Researcher: The target is a carboxypeptidase regulatory-like domain-containing protein from Myxococcota, possibly just one domain of it: MRRFSRRGWLIGLSLAATACLSPTLPLPPPSKPVVEGPDQQGMVTLDGYVEGEATVFAANMRTGEIRGQFTGPDGHYRFAIAAVVGDELELWYQVGTTTSPGIVFKVPK

The starting design is a 91-residue minibinder: NEFVRLFLEMMRRMLDEFERILARMGDDGDPRLRRLRRMLRILRRFLQRMARAAASSDAEPPPPFSRLHFMAFRHFLRRFLRLLRRYLRQQ

Modelled complex:
């Protein structure tokens, strides 16, 4: 193709505008996960969904422990972090270079 | 390894400086200042866990801190800096 058609240029410009909006659009905070445990080993399991192809993080705000998991295309995650009842956990995710707001929740009884 | 050790020491010194800055402000009744001090304690806890991981690693090529730990530390550090800047502007 020795030159772009006018239609190709307009389509390219439209895609570029969409891509620019995507990098500036903040990610929504994650939904609250299903929280299981603590088990006999002192581990709390977090199970939930975020965007596909994301990295999910959890931090125990008392201890500083950090765990995480890369989600597959379905956005599902299931992983454990050491915690006791009443601990505050923060959960957030990252897609590419964009980081979501975190949610803070307590480990239930 | 030496890069990791120097990084962790640099971060520790940076957190110490922020703690001295917040200490000079002196008002424990301000909830914004309490939040900033809490964030520093959390950052220090994260740094300590990264240092423990670095010291215990003997597997090749172990990230003595995984990218996960670095990304999470950076996330909280950026939040702390935004909160601190906002607080200083309001003074």
């Amino acid at each position: 193709m020795r030159r772009f058609s006018r239609r190709g240029w307009l389509i390219g410009l439209s895609l570029a505008a969409t891509a620019c909006l995507s990098p500036t659009l903040p990610l929504p905070p994650p939904s609250k996960p299903v929280v299981e445990g603590p088990d006999q080993q002192g581990m709390v399991t977090l199970d939930g969904y975020v965007e596909g192809e994301a990295t999910v993080f959890a931090a125990n705000m008392r201890t500083g422990e950090i765990r995480g998991q890369f989600t597959g295309p379905d956005g599902h995650y299931r992983f454990a972090i050491a915690a006791v009842v009443g601990d505050e956990l923060e959960l957030w995710y990252q897609v590419g270079t964009t980081t979501s707001p975190g949610i803070v929740f307590k480990v239930p009884k | 390894n030496e890069f990791v050790r120097l990084f962790l020491e640099m971060m520790r010194r940076m957190l110490d400086e922020f703690e001295r800055i917040l200490a000079r402000m002196g008002d424990d009744g301000d909830p914004r200042l309490r939040r900033l001090r809490r964030m520093l304690r959390i950052l220090r806890r994260f740094l300590q866990r990264m240092a423990r991981a670095a010291a215990s690693s003997d597997a090749e090529p172990p990230p003595p801190f995984s990218r996960l730990h670095f990304m999470a530390f950076r996330h909280f550090l950026r939040r702390f800096l935004r909160l601190l800047r906002r607080y200083l502007r309001q003074q």

Where does it sit?

Modeller: On a face made of strands and a loop. All structures and binding outcomes here are computed predictions, not measurements.

The binder's second and third helices cover a hydrophobic patch of target Phe57, Ala59, Met61, Ile66 and Trp92. Around it, binder Arg38, Arg49 and Arg79 form salt bridges with target Glu88, Glu65 and Glu90, respectively.

Researcher: Each round modifies the best design so far, the parent. Which way does R38K/F76M shift affinity?

Modeller: Downward; predicted affinity drops. In the parent, Arg38 pairs with target Glu88, and binder Phe76 rests against target Ala59, Met61, Glu90 and Trp92. The variant has no reliable placement, and the effects of shortening the cation and removing the ring cannot be separated.

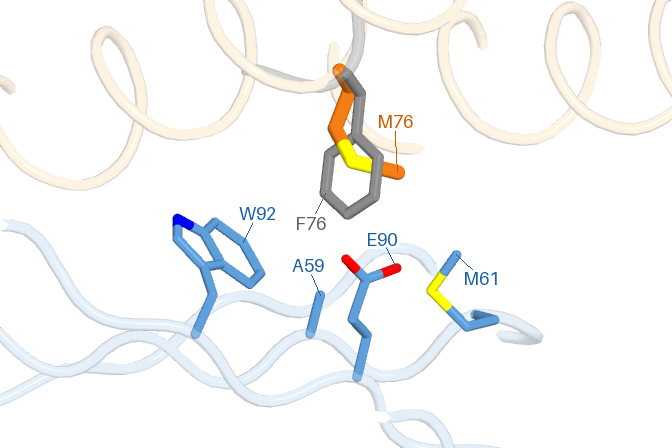
F76M near target Ala59, Met61, Glu90 and Trp92, with the old side chain gray, the new one orange and target residues blue. The close-ups each come from a single predicted structure, whose polar contacts are dashed; a bond that most other predictions lack is treated as absent in the text.

Researcher: Does F46K/R49K gain or lose affinity?

Modeller: It is predicted to lose a great deal. On binder helix 2, Phe46 covers target Ala59, Gly64 and Ile66, while Arg49 pairs with target Glu65. The new contacts are uncertain, but burying lysine on a nonpolar patch is plausibly costly.

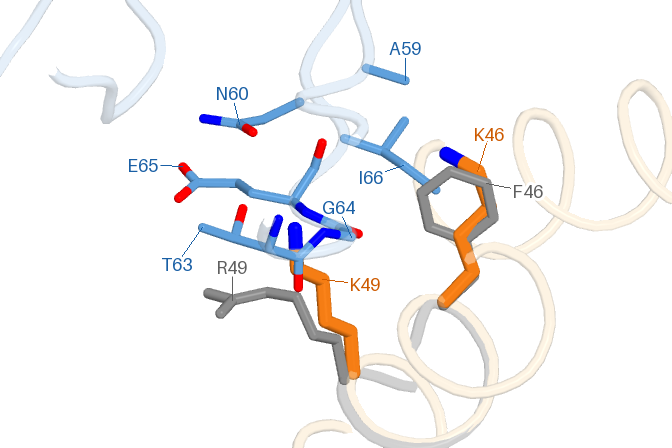
F46K/R49K near target Ala59, Gly64, Glu65 and Ile66.

Researcher: Is binding gained or reduced with R45G/R79K?

Modeller: Reduced, in the prediction, with no dependable pose. Binder Arg45 hydrogen-bonds to the backbone of target Met61 and Arg62, and glycine has no side chain to do that. Binder Lys79 may also reach target Glu90 less well than arginine.

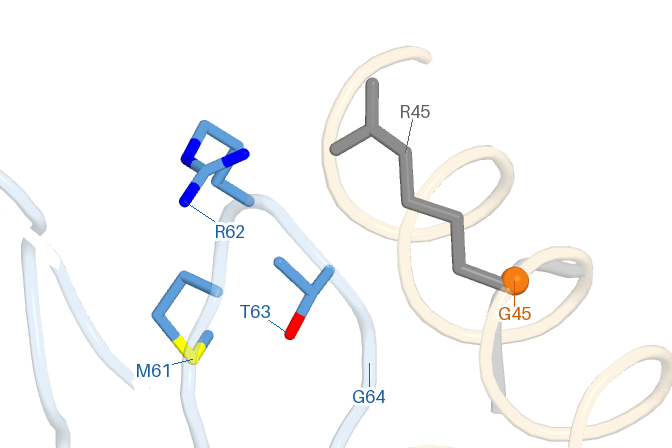
R45G near target Met61, Arg62, Thr63 and Gly64.

Researcher: Is binding preserved, improved or reduced following R67W?

Modeller: Predicted binding improves, and this becomes the parent. The binder shifts, but neither arginine nor tryptophan at this helix 3 position touches the target steadily, so its contacts don't explain the gain.

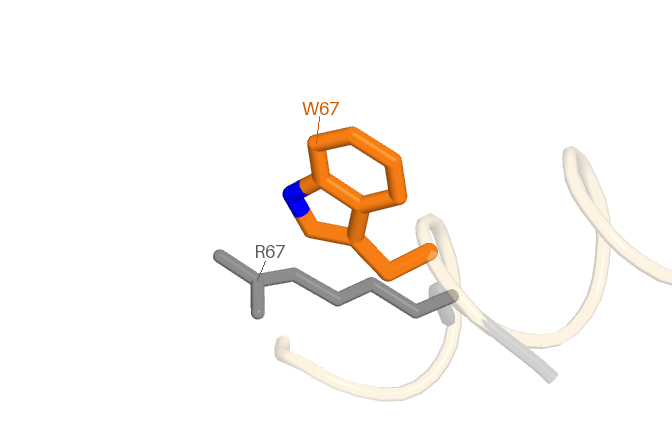
R67W on the binder, with no target residue near enough to draw.

Researcher: In which direction does F46Y/A72R move affinity?

Modeller: Sharply downward, the model predicts, leaving the pose unresolved. Binder Phe46 lies against target Ala59, Met61, Gly64 and Ile66, and binder Ala72 against target Ile66 and Trp92. An added hydroxyl, a long charged side chain, or both may fit poorly there.

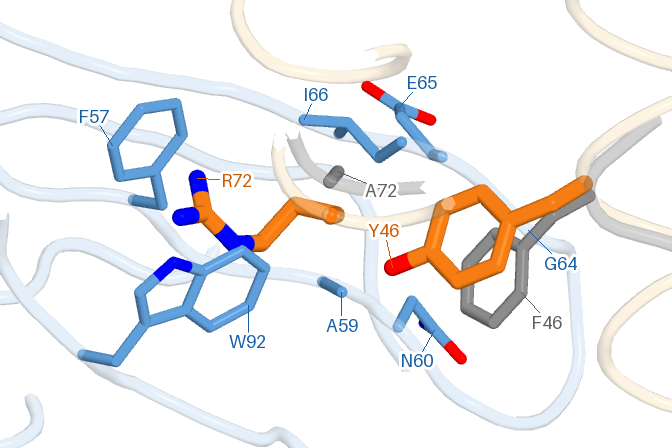
F46Y/A72R near target Ala59, Gly64, Ile66 and Trp92.

Researcher: Does L68F/H75F gain or lose against the parent?

Modeller: It gains predicted affinity and is carried forward. Binder Phe68 keeps leucine's contacts with target Phe57 and Gly68 and adds Thr55. Binder Phe75 gives up histidine's hydrogen bond to target Glu90, stays on Trp92 and reaches Thr99. The pose shifts, and binder Trp67 now meets target Thr55 and Phe57. Broader aromatic packing probably helps, though neither substitution can take sole credit.

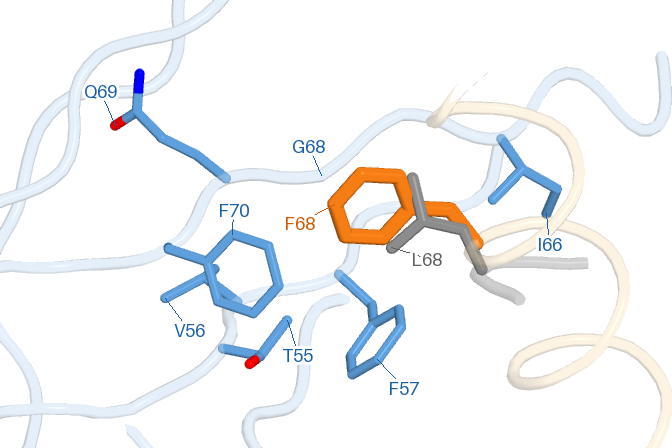
L68F near target Thr55, Phe57 and Gly68.

Researcher: Is binding gained or reduced with H69Y/A72G?

Modeller: Gained, as modelled, so both join the parent. Binder Tyr69 touches target Ile66 as histidine does, and adds hydrogen bonds to target Glu65 and Arg67. Lacking alanine's methyl, binder Gly72 only grazes target Ile66 and Trp92. The new bonds may outweigh both that loss and binder Arg49 coming near the similarly charged target Arg67.

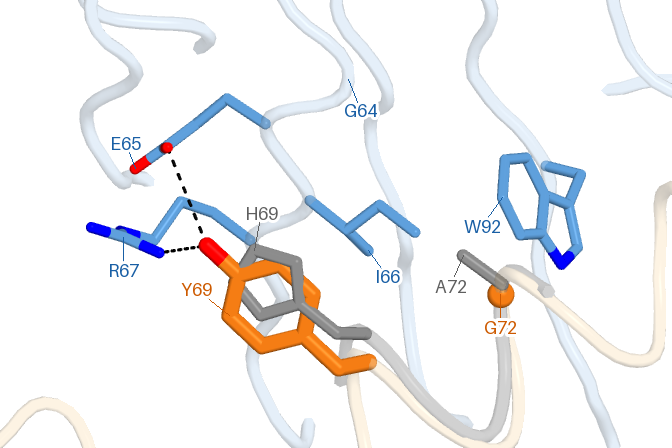
H69Y/A72G near target Glu65, Ile66, Arg67 and Trp92.

Researcher: Does E17R/R82K preserve, improve or reduce binding?

Modeller: It greatly reduces predicted binding, and no clear pose emerges. Neither binder Glu17, on helix 1, nor Arg82, on helix 3, has a steady partner on the target, so the contacts leave this unexplained.

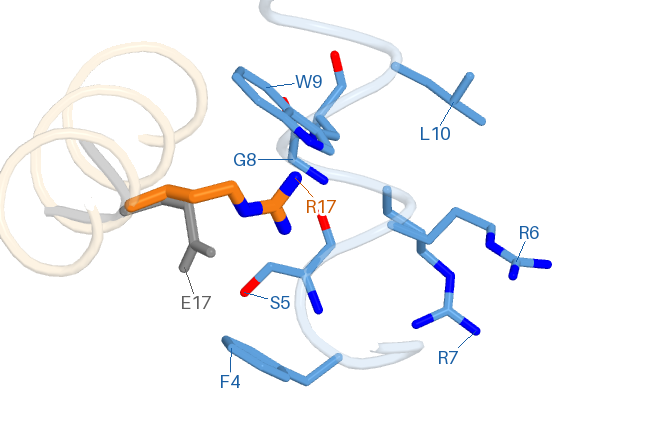
E17R near target Ser5, Arg6, Arg7 and Trp9.

Researcher: Which way does F68R/Y69S shift affinity?

Modeller: Downward; a large drop is expected. In the parent, Phe68 spans target Thr55, Phe57 and Gly68 through Phe70, while binder Tyr69 supplies packing and hydrogen bonds. The variant cannot be placed reliably, perhaps because two neighbouring rings disappear together.

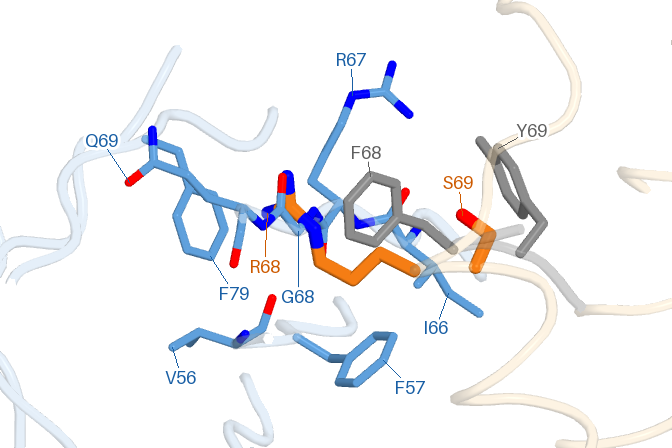
F68R/Y69S near target Phe57, Ile66, Arg67 and Gly68.

Researcher: Does R78V/R79Y gain or lose affinity?

Modeller: It loses heavily in the prediction, with its pose in doubt. Binder Arg78 only brushes target Cys20, Ser22 and Thr24, whereas binder Arg79 pairs with target Glu90. Tyrosine cannot form that salt bridge, a plausible cause, though valine may contribute.

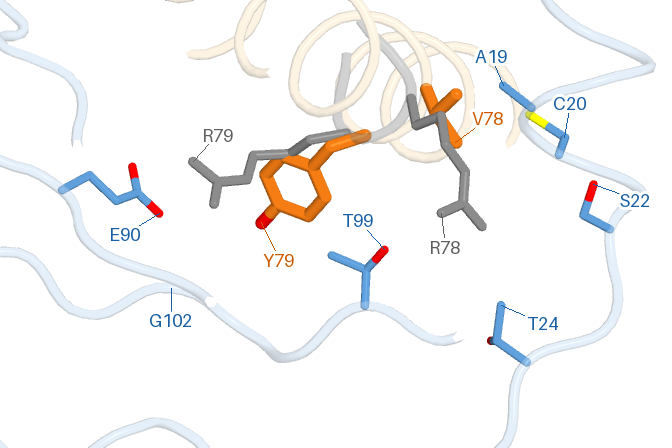
R78V/R79Y near target Cys20, Ser22, Thr24 and Glu90.

Researcher: Is binding gained or reduced with F76H?

Modeller: Predicted binding is much reduced. Binder His76 stays against target Trp92 and hydrogen-bonds to Glu90, but lacks phenylalanine's contacts with target Ala59 and Met61. Binder Arg45 also leaves target Thr63. A polar bond apparently cannot make up for uncovering this hydrophobic spot.

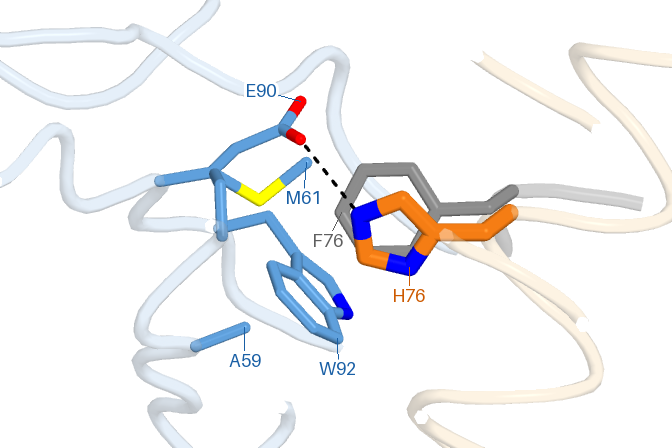
F76H near target Ala59, Met61, Glu90 and Trp92.

Researcher: Is binding preserved, improved or reduced following F68Y?

Modeller: Roughly preserved, by prediction, and the parent keeps Phe68. Tyrosine retains target Thr55, Phe57 and Gly68, exchanging target Gln69 and Phe70 for Arg67. The shared ring seems to do the main work.

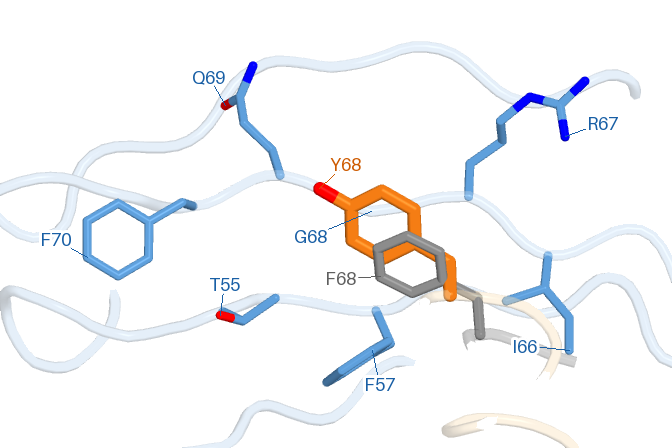
F68Y near target Thr55, Phe57, Arg67 and Gly68.

Researcher: In which direction does R49I/F76Y move affinity?

Modeller: Downward; computed affinity falls steeply. Binder Ile49 has no steady contact, so the salt bridge to target Glu65 goes. Binder Tyr76, like histidine, bonds to target Glu90 and keeps Trp92 but leaves Ala59 and Met61. In the shifted pose, binder Arg41 replaces Arg45 on the backbone of target Met61 and Arg62. Either substitution could be costly.

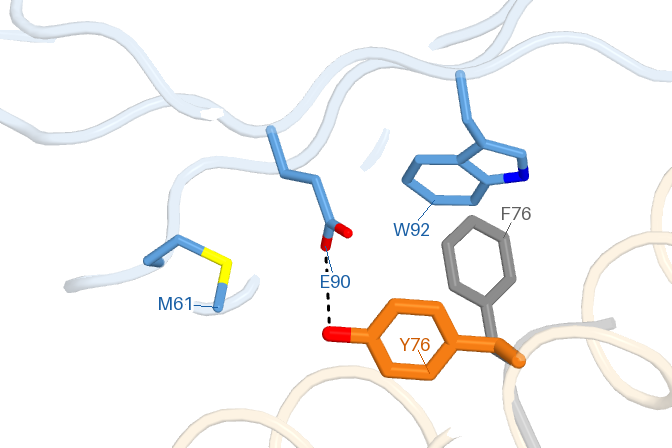
F76Y near target Met61, Glu90 and Trp92.

Researcher: Does F76R gain or lose affinity?

Modeller: It loses much of its predicted affinity and has no trustworthy pose. Although target Glu90 is nearby, arginine is probably a poor replacement for a nonpolar ring against target Ala59, Met61 and Trp92.

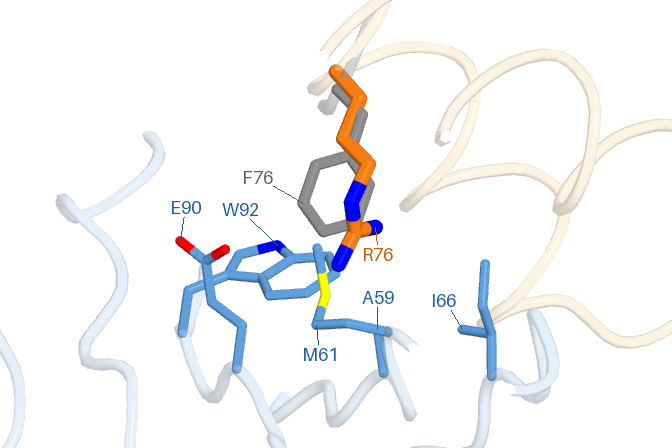
F76R near target Ala59, Met61, Glu90 and Trp92.

Researcher: Is binding gained or reduced with F68T/F76N?

Modeller: Greatly reduced, as modelled. The binder loses one ring from target Phe57 and another from target Met61 and Trp92. The new contacts are unclear, but small polar side chains presumably cover these surfaces poorly.

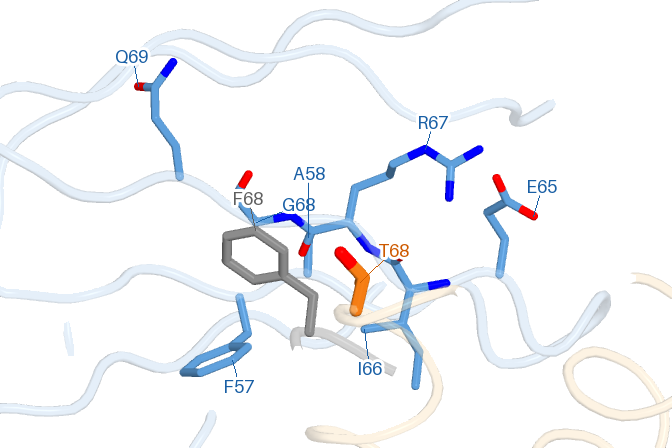
F68T near target Phe57, Arg67, Gly68 and Gln69.

Researcher: Does F46V/M71E preserve, improve or reduce binding?

Modeller: It improves predicted binding and becomes the parent. Binder Val46 keeps target Gly64 and Ile66 but gives up Ala59 and Met61. Binder Glu71 lies on target Phe57, as methionine does, and its carboxylate adds a hydrogen bond to target Gln94.

As the pose shifts, binder Arg49 moves away from target Arg67 and meets Thr63, and binder Phe75 reaches target Glu90. Binder Ile42 leaves target Met61, and binder Tyr69 loses its bond to target Glu65. The new bond and eased repulsion may help, but the gain belongs to the pair.

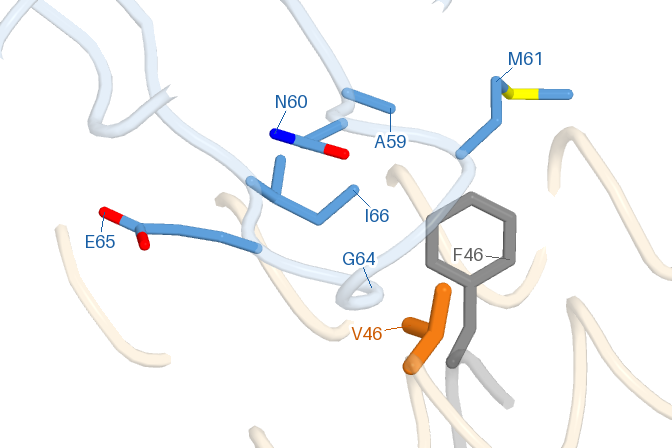
F46V near target Ala59, Met61, Gly64 and Ile66.

Researcher: Which way does R13T/L81M shift affinity?

Modeller: Neither way; predicted affinity is about unchanged, so the parent stays. Binder position 13, on helix 1, has no steady contact before or after, and binder Met81 loses only leucine's faint touch on target Ala16. The pose shifts, but both positions seem peripheral.

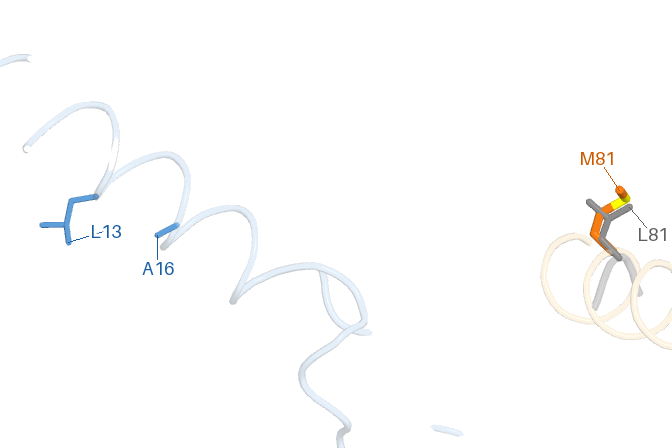
L81M near target Leu13 and Ala16.

Researcher: Which design is best overall?

Modeller: The one carrying F46V/R67W/L68F/H69Y/M71E/A72G/H75F, predicted to bind far better than the start, with a confidently modelled interface: NEFVRLFLEMMRRMLDEFERILARMGDDGDPRLRRLRRMLRILRRVLQRMARAAASSDAEPPPPFSWFYFEGFRFFLRRFLRLLRRYLRQQ

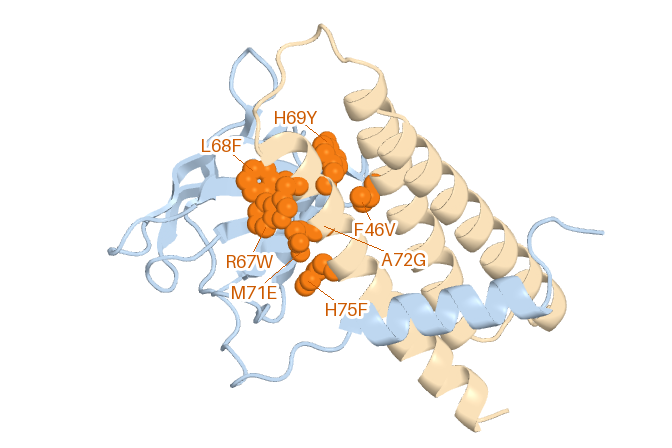
The final complex, with the target pale blue, the binder pale orange and side chains that differ from the start as orange spheres.

Researcher: What does this target want from a binder?

Modeller: The predictions favor an aromatic face on binder helix 3. Phe76, against target Ala59, Met61 and Trp92, is the clearest case: histidine and arginine each do much worse, and every paired replacement also loses. Binder position 68 accepts phenylalanine or tyrosine over target Phe57. Binder Trp67 helps on its own and eventually lies on target Thr55 and Phe57. Binder Tyr69 on target Ile66, Phe75 on target Trp92 and Glu71 bonded to target Gln94 are favored too, though each arrives with another substitution.

On helix 2, the better designs keep position 46 nonpolar, and valine can serve. They also keep binder Arg38, Arg49 and Arg79 opposite the target's glutamates, Arg45 on the target's loop backbone, and a small residue at binder position 72.

The predictions argue against polar or charged residues at binder position 76, even when they gain a hydrogen bond. Less firmly, since the evidence comes from pairs, they disfavor positive charge at binder positions 46, 68 or 72, losing the rings at 68 and 69, and replacing the arginines that border the patch.